The site on this target, a (2Fe-2S)-binding protein from Streptomycetaceae, poses a problem of mixed chemistry. Loops rich in proline and glycine offer flat rings and exposed backbone, while the neighbouring helices place aliphatic side chains close to arginines. A binder has to cover the nonpolar surface without burying polar groups that have no partner.

The target sequence is: MTDPGPASGDAPTGLLAAVGPYFAVRQGVPGEPPPAGLRPLRELYATGPGSALAERIPLVAERLGTAEPRVAASVLHLGLAARLWSVALGAAVLGAAVPDLHPDRTHAALPPQGPIDLWLPAAGPATRPASAVELRRVVVAENLVPLAAAVRSVTPVSEGLLWGNAASALAGALRVLHQHVCGTRPAAARAAHRFTDDLLALDPLADAGTLTCTGAAGPPAFRRTSCCLYYRVGPGAGICGDCVFDAPPARPARP

The starting binder, a nanobody (VHH), is: QVQLVESGGRLVQTGGSLRLSCAASGDTSIISVVGWFRQAPGKEREFVAAIIWSDGRTYYADSVAGRFTISRDNAKNTVALQMNSLKPEDTAIYYCAATDDYTVGGEYDYWGQGTQVTVSS

Modelled complex:
């Protein structure tokens, strides 16, 4: 177990909640036990039959209306990655601190649908500024790597697909955060974009896709190099917004 | 496909109350989060409140916390925004929006057409 590091600090929970539900998080005070009903986040990363992911994937498949477990696994993974990146990027940009998301200290519950419920341990004030390297350690090394291993232990999805999902989730968090701050806090919007550029330049995200801006203040856009499989949910599902394929759509809020 | 229709926007006086409703139809089984946004003339669209469909957790922008309450109607597929202690600054077009679990980054991909709320002094 590694220490949180000098850039780790308490999450700015009020500011995160104002961004949206994927950013909203609960945080404990020193010595506070986790709330009843939440379990250590590391339990989501258990491998093999009987794991939390093995149990959840069929439920996601049923809700999606798909007979393909790997489609459900990809969608579930994307949502979990989106949750982690939203909290981490939001905290770095709005609170200048890397949140402590270590799986042994963070607690979670998976609702039937929607963003996972997260409870963070107290971290105290950060003593150094947030950095992309620290965000990568906290989100990728401590969480997304073991998550990818856990997903691949129960479904036949490629690492390329999962790192594409991770990059798409980061870009999505950027888009939501950018929309929240661009009109009133332009320095925060620039910081969010810079963190994302820096993170997308680091392994294992480096080849997952391309981030662009539309004009000087336009919303960021991301195009991944691998398929997320969402188009296979059903005949009318279309493609995800970051899809390697060109059709369909122009999303009004995203371009 | 999910369709969202807002209703209930009207003119009210400062200090008054108003209840907005959002009706969802179509493939509503994929909805995971419903939110309210607003856009005043010349300003960017801003987040107001959101509710997690499955467990009822709610989230509010600081500017409306304590004054607005988002809730689910017991009759499924509707969400309400109760707005109390209204101020002229609350004047805006209010939009209902929804996400599914599968939208990258948790963006709201399903939007209503909006309903106008005007708060007079």

Residues are numbered sequentially along each chain, not by an antibody scheme. All structures and binding outcomes here come from computation, and none has been measured.

In the starting model, the binder's CDR1 and CDR2 loops lie against the target loop around Gln113 and Pro115, and binder Arg57 forms a salt bridge with target Asp117. Binder Val33, Ala50 and Tyr108 surround target Pro21, while CDR3 reaches the helices. Each variant is compared with the parent sequence, the best design up to that point.

## Variant 1: positions 54 and 102

The variant p.Ser54Thr/p.Tyr102Val comes out far behind in the prediction. In the parent, binder Ser54 rests on target Pro112 and Gln113 and hydrogen-bonds to the Gln113 backbone, while binder Tyr102 lies against target Arg63, Leu64, Val75 and Tyr230. The variant has no reliable modelled pose. Threonine adds a methyl group beside a close polar contact, and valine gives up much of the ring's reach, so either could be responsible.

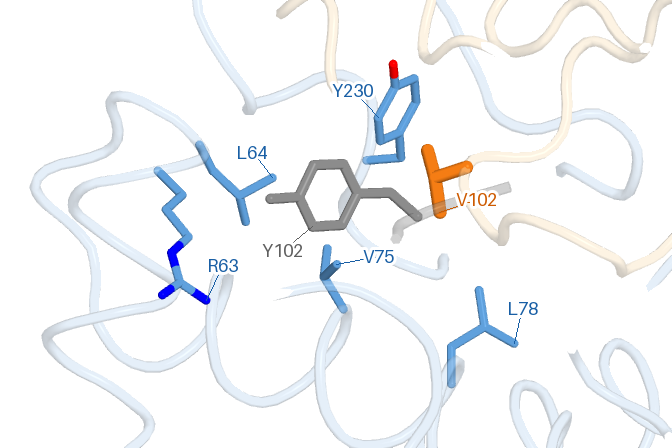
The p.Tyr102Val substitution near target Arg63, Leu64, Val75 and Tyr230, with the old side chain in gray, the new one in orange and target residues in blue. Dashes in these pictures mark polar contacts in a single prediction; only those that persist from model to model count as bonds in the text.

## Variant 2: positions 52 and 105

For p.Ile52Trp/p.Gly105Leu, the predicted effect is strongly negative. Binder Ile52 sits on target Pro115 in the parent, and binder Gly105 only grazes the helical surface around target Ala82 and Gly172. The variant cannot be placed with confidence. Both substitutions add bulk, and a rigid indole may fit poorly against the proline loop, but their effects cannot be separated.

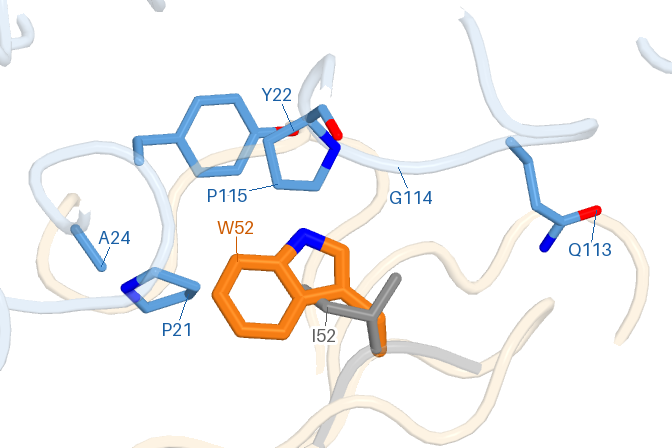
The p.Ile52Trp substitution, overlaid on the parent's pose, near target Pro21, Tyr22 and Gln113 to Pro115.

## Variant 3: position 109

The substitution p.Asp109Asn is predicted to boost binding. Asp109, in the binder's CDR3, makes only glancing contact with target Arg251 and Arg254, and the asparagine has no persistent target contact. Removing a negative charge near arginines would not ordinarily be expected to help, and the contacts do not explain the gain. Asn109 is carried forward.

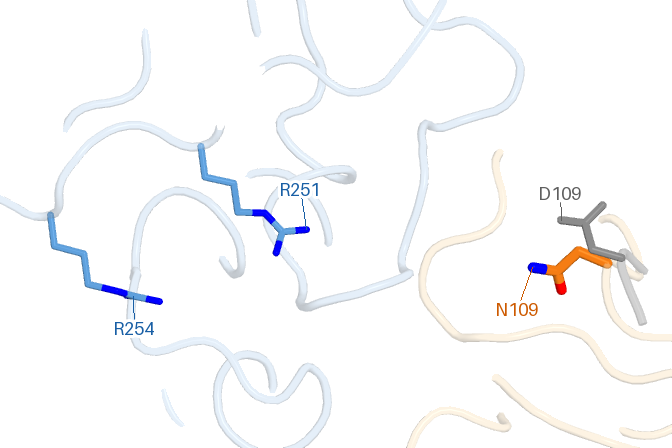
The p.Asp109Asn substitution with target Arg251 and Arg254.

## Variant 4: positions 54 and 105

The variant p.Ser54Pro/p.Gly105Glu is predicted to diminish binding greatly. The parent's Ser54 touches target Pro112 and hydrogen-bonds to the backbone of target Gln113, whereas its Gly105 lies loosely near target Ala82 and Val176. No dependable pose remains. Proline removes both the hydroxyl and the backbone NH, and glutamate brings a charge toward largely nonpolar surface. Each is a plausible cost, and the parent is retained.

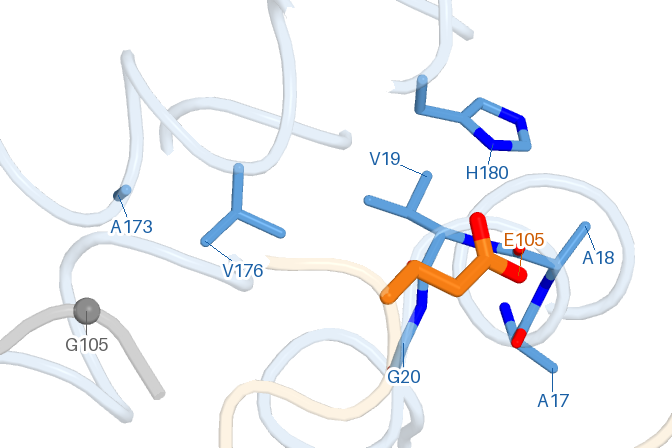
The p.Gly105Glu substitution, overlaid on the parent's pose, near target Ala17 to Gly20, Ala173, Val176 and His180.

## Variant 5: positions 52 and 55

With p.Ile52Leu/p.Asp55Ser, the design falls well behind in the prediction. In the parent's CDR2, Ile52 contacts target Pro115 and Asp55 just brushes target Pro111. These modest changes leave no convincing pose, which so few contacts do not readily explain. Aspartate often stabilizes turns, so Asp55 may help shape the binder's own loop, although the altered branching at position 52 could also matter.

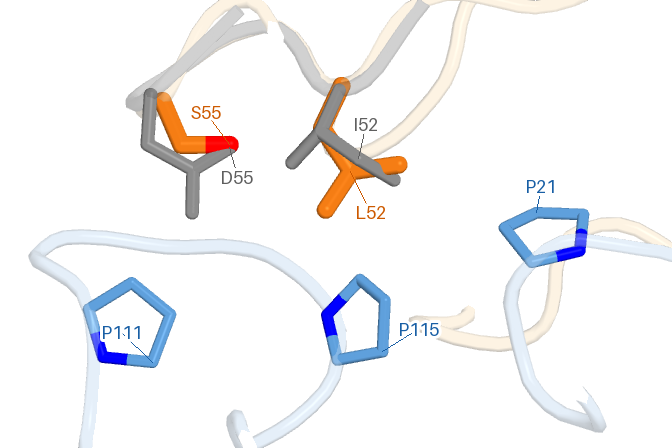
The p.Ile52Leu/p.Asp55Ser substitutions, overlaid on the parent's pose, with target Pro21, Pro111 and Pro115.

## Variant 6: positions 102 and 105

The variant p.Tyr102Leu/p.Gly105Ile comes out ahead in the prediction. Binder Leu102 keeps the tyrosine's contacts with target Leu64 and Tyr230 but gives up Val75. Where glycine scarcely reached the target, binder Ile105 now settles against target Tyr22, Leu78 and Ala82. Elsewhere, binder Tyr59 loses contact with target Pro21, and binder Val104 with target Ser168.

Filling a nonpolar space is a reasonable explanation, though neither substitution is tested alone. Leucine at position 105 belonged to a variant with no reliable pose, so either side-chain shape matters or the accompanying Trp52 caused that loss. Leu102 and Ile105 both enter the parent sequence.

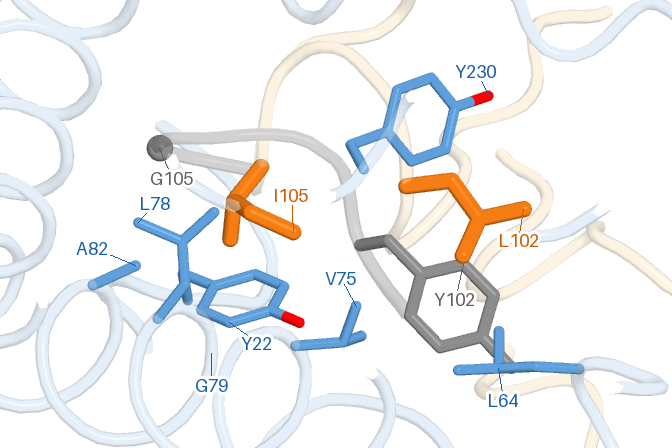
The p.Tyr102Leu/p.Gly105Ile substitutions among target Tyr22, Leu64, Val75, Leu78, Ala82 and Tyr230.

## Variant 7: positions 102 and 107

The predicted effect of p.Leu102Val/p.Glu107Asn is negative. Binder Val102 still meets target Tyr230 but exchanges Leu64 for Val75. Binder Glu107 lies along target Arg175 and Val176 in the parent and forms a salt bridge with the arginine, whereas the shorter, neutral asparagine hardly reaches either. Binder Ile31 also loses its backbone hydrogen bond to target Gln113, and binder Val33 leaves target Pro115.

The missing salt bridge is a likely contributor, and the parent stands. Because a pose survives here, valine at position 102 does not always abolish one, which casts some suspicion on Thr54 in variant 1.

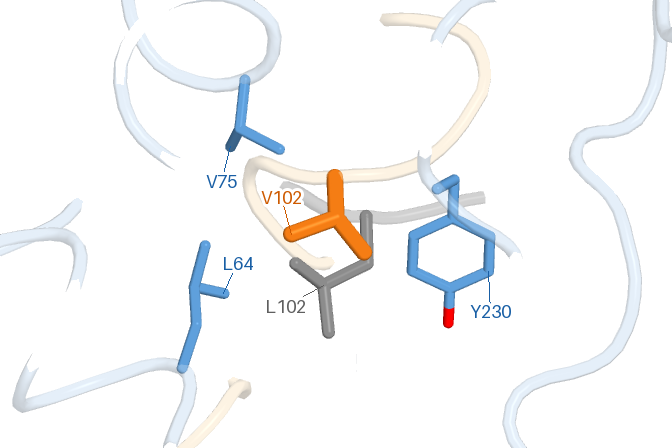
The p.Leu102Val substitution with target Leu64, Val75 and Tyr230.

## Variant 8: positions 53 and 55

The pair p.Trp53Phe/p.Asp55Leu is predicted to diminish binding sharply. In the parent, binder Trp53 only skims target Gln113, and binder Asp55 rests on target Pro111. The variant yields no trustworthy pose. As little direct contact is at stake, a disturbed CDR2 conformation is one possible cause, whether from the smaller ring or from leucine replacing a polar residue.

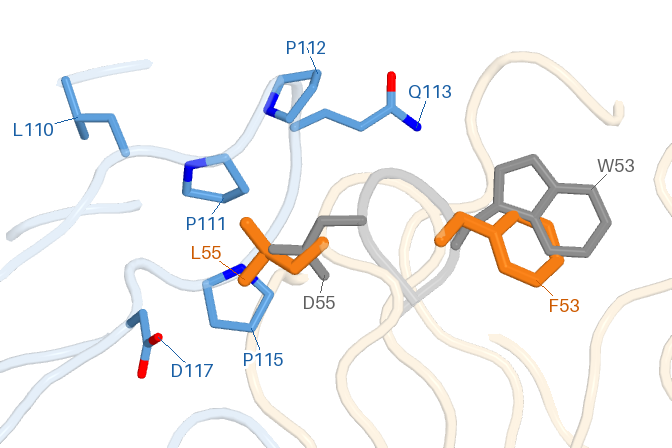
The p.Trp53Phe/p.Asp55Leu substitutions, overlaid on the parent's pose, beside target Leu110 to Gln113, Pro115 and Asp117.

## Variant 9: position 99

The substitution p.Thr99Phe comes out about level in the prediction. Binder Thr99 has no lasting contact with the target, whereas phenylalanine reaches target Pro21 and Tyr22, and binder Ile105 gains a contact with target Gly79. An aromatic ring suits such neighbours, yet the added contact brings no clear predicted benefit, perhaps because accommodating the ring has its own cost. Thr99 stays.

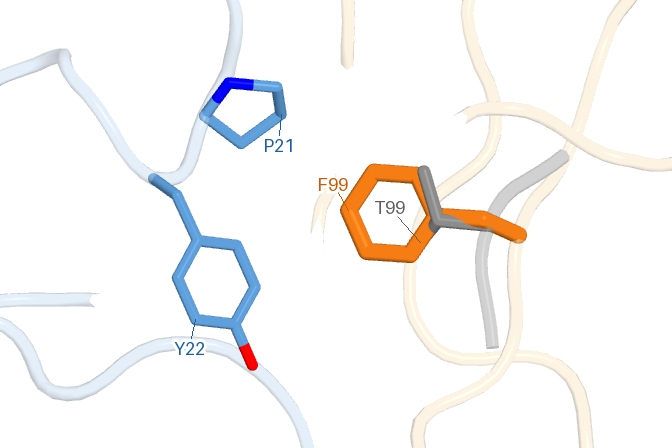
The p.Thr99Phe substitution with target Pro21 and Tyr22.

## Variant 10: positions 55 and 104

For p.Asp55Val/p.Val104Ile, the predicted effect is large and negative. The parent's Asp55 contacts target Pro111, and its Val104 lies at the fringe of target Arg175. No pose can be assigned with confidence. The extra carbon at position 104 may contribute, but the result matches the earlier variants lacking Asp55, consistent with a structural role for the aspartate.

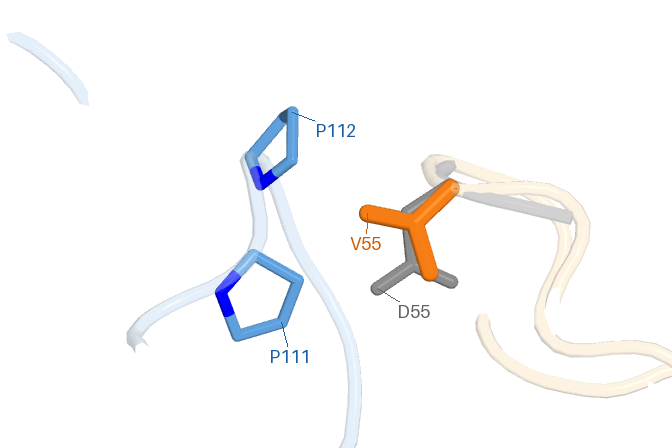
The p.Asp55Val substitution, overlaid on the parent's pose, with target Pro111 and Pro112.

## Variant 11: positions 31 and 107

The variant p.Ile31Tyr/p.Glu107Gly ends up far behind in the prediction. Binder residue 31 keeps its hydrogen bond to target Gln113, which uses the binder's backbone and so needs no particular side chain. Glycine at binder position 107 loses the salt bridge to target Arg175 and retains only a faint contact with target Val176. Together with variant 7, this suggests that the glutamate matters, although a cost from Tyr31 cannot be excluded. Neither substitution is kept.

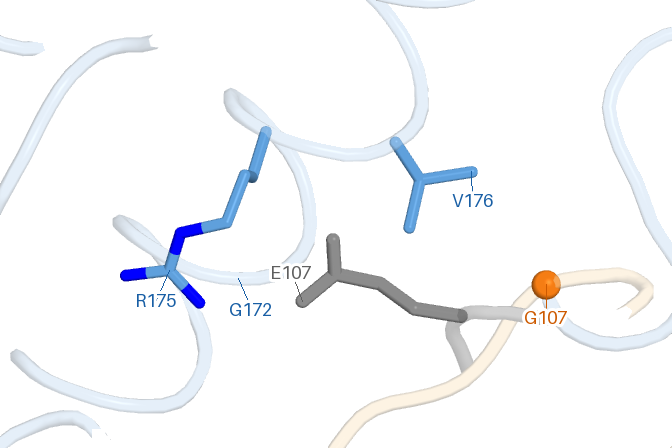
The p.Glu107Gly substitution with target Gly172, Arg175 and Val176.

## Variant 12: positions 29 and 52

The variant p.Ser29Phe/p.Ile52Arg is predicted to boost binding. Binder Ser29 is only marginally in touch with target Gln113, while Phe29 hydrogen-bonds to it through its own backbone. Binder Arg52 preserves the isoleucine's contact with target Pro115 and extends to Pro111 and Gly114. It also hydrogen-bonds to the Pro115 backbone and forms a salt bridge with target Asp117.

Binder Arg57 loses its own hydrogen bond to that backbone, and binder Tyr108 slips off target Pro21. In the binder's framework, Phe47 gains target Gly20 and Pro21, and Glu44 packs against target Gly183.

Arginine appears well matched, since its flexible hydrocarbon stem can cover the prolines while its charged tip finds polar partners that neither leucine nor tryptophan could satisfy as fully. Its share of the gain is not isolated, and both substitutions are carried forward.

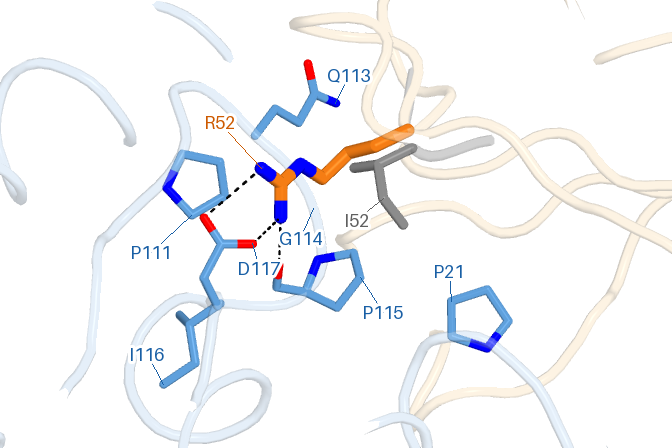
The p.Ile52Arg substitution with target Pro21, Pro111 and Gln113 to Asp117.

## Variant 13: positions 50 and 54

The predicted effect of p.Ala50Ile/p.Ser54Asn is strongly negative. Binder Ala50 sits against target Pro21 in the parent, and binder Ser54 fits against target Pro112 and Gln113, hydrogen-bonding to the latter's backbone. With both enlarged, the complex has no well-defined pose. These positions may simply leave little room, an inference that also fits the earlier threonine and proline at position 54.

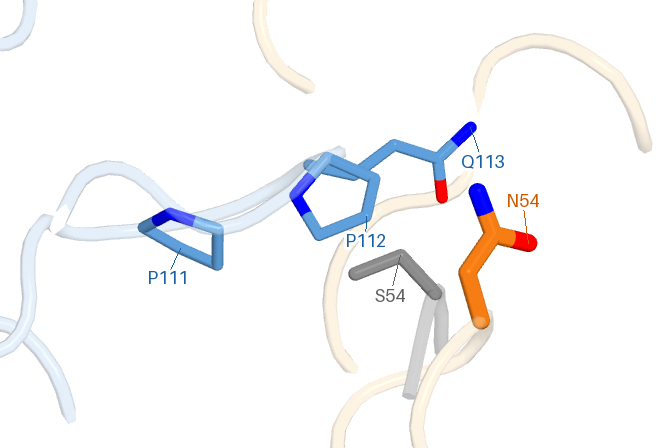
The p.Ser54Asn substitution with target Pro111, Pro112 and Gln113.

## Variant 14: positions 55 and 105

With p.Asp55Val/p.Ile105Tyr, the design comes out a long way behind in the prediction. The parent's Asp55 now touches target Pro112, and its Ile105 nestles among target Leu78, Ala82, Ala169 and Gly172. The variant gives no credible pose. Tyrosine may be too large for that recess, but Val55 also appears in variant 10 and could account for the loss by itself.

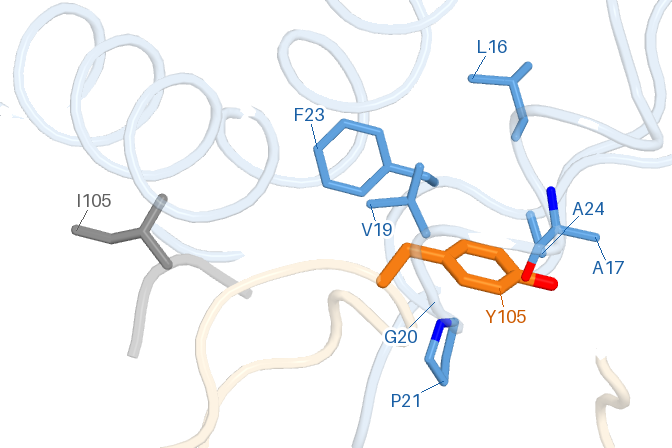
The p.Ile105Tyr substitution, overlaid on the parent's pose, near target Leu16, Ala17, Val19 to Pro21, Phe23 and Ala24.

## Variant 15: positions 32 and 108

The variant p.Ser32Thr/p.Tyr108Phe moves ahead in the prediction. Binder Ser32 only brushes target Tyr22, Gln113 and Gly114, whereas Thr32 packs against Gln113. Binder Phe108 restores the contact with target Pro21 that had become marginal for tyrosine. An added methyl and a removed hydroxyl plausibly allow closer nonpolar packing, though their contributions are not separated. Both are kept.

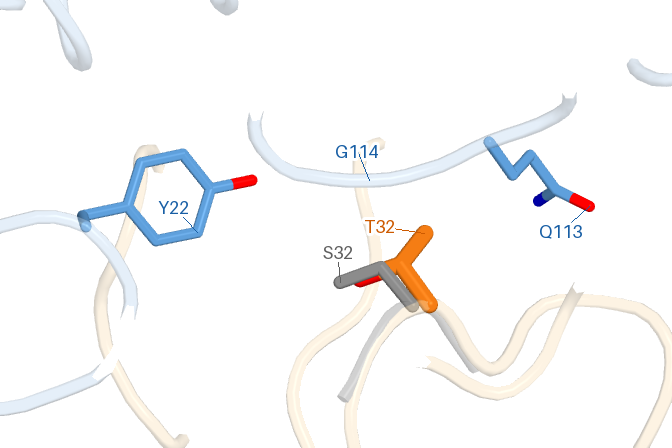
The p.Ser32Thr substitution with target Tyr22, Gln113 and Gly114.

## The resulting design and the target's preferences

The best design overall is variant 15, which differs from the start by p.Ser29Phe/p.Ser32Thr/p.Ile52Arg/p.Tyr102Leu/p.Gly105Ile/p.Tyr108Phe/p.Asp109Asn. It comes out far ahead of the start in the prediction, with a confidently modelled interface.

Its sequence is: QVQLVESGGRLVQTGGSLRLSCAASGDTFIITVVGWFRQAPGKEREFVAAIRWSDGRTYYADSVAGRFTISRDNAKNTVALQMNSLKPEDTAIYYCAATDDLTVIGEFNYWGQGTQVTVSS

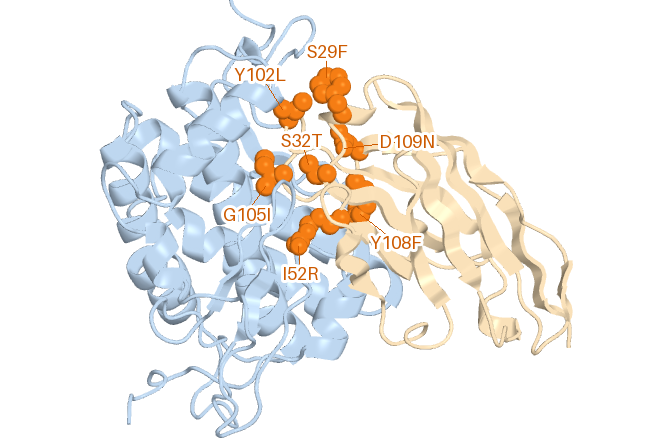
The whole final complex, with the target in pale blue, the binder in pale orange and side chains that differ from the start as orange spheres.

Along the target loop from Pro111 to Pro115, the predictions favor close packing combined with hydrogen bonds to the backbone. Binder Thr32, Arg52, Ser54 and Asp55 supply these, and binder Arg52 and Arg57 pair with target Asp117. Target Pro21 is best enclosed by small aliphatic and aromatic groups, here binder Val33, Phe47, Ala50, Tyr59 and Phe108.

On the helical side, the predictions favor medium-sized aliphatic residues, with binder Leu102 against target Leu64, Tyr230 and Val233, and binder Ile105 against target Leu78 and Ala82. The binder's Thr103 and Leu102 backbone hydrogen-bond to target Tyr230, and an acidic side chain at binder position 107 reaches target Arg175. Neutral asparagine is preferred to aspartate at binder position 109, for no evident reason.

The predictions discourage replacing binder Ser54, Asp55 or Glu107, enlarging Ala50, and placing a charge or a large ring at position 105, although all of these cautions rest on paired substitutions. Extra contact alone, as with phenylalanine at binder position 99, is not enough to improve predicted binding.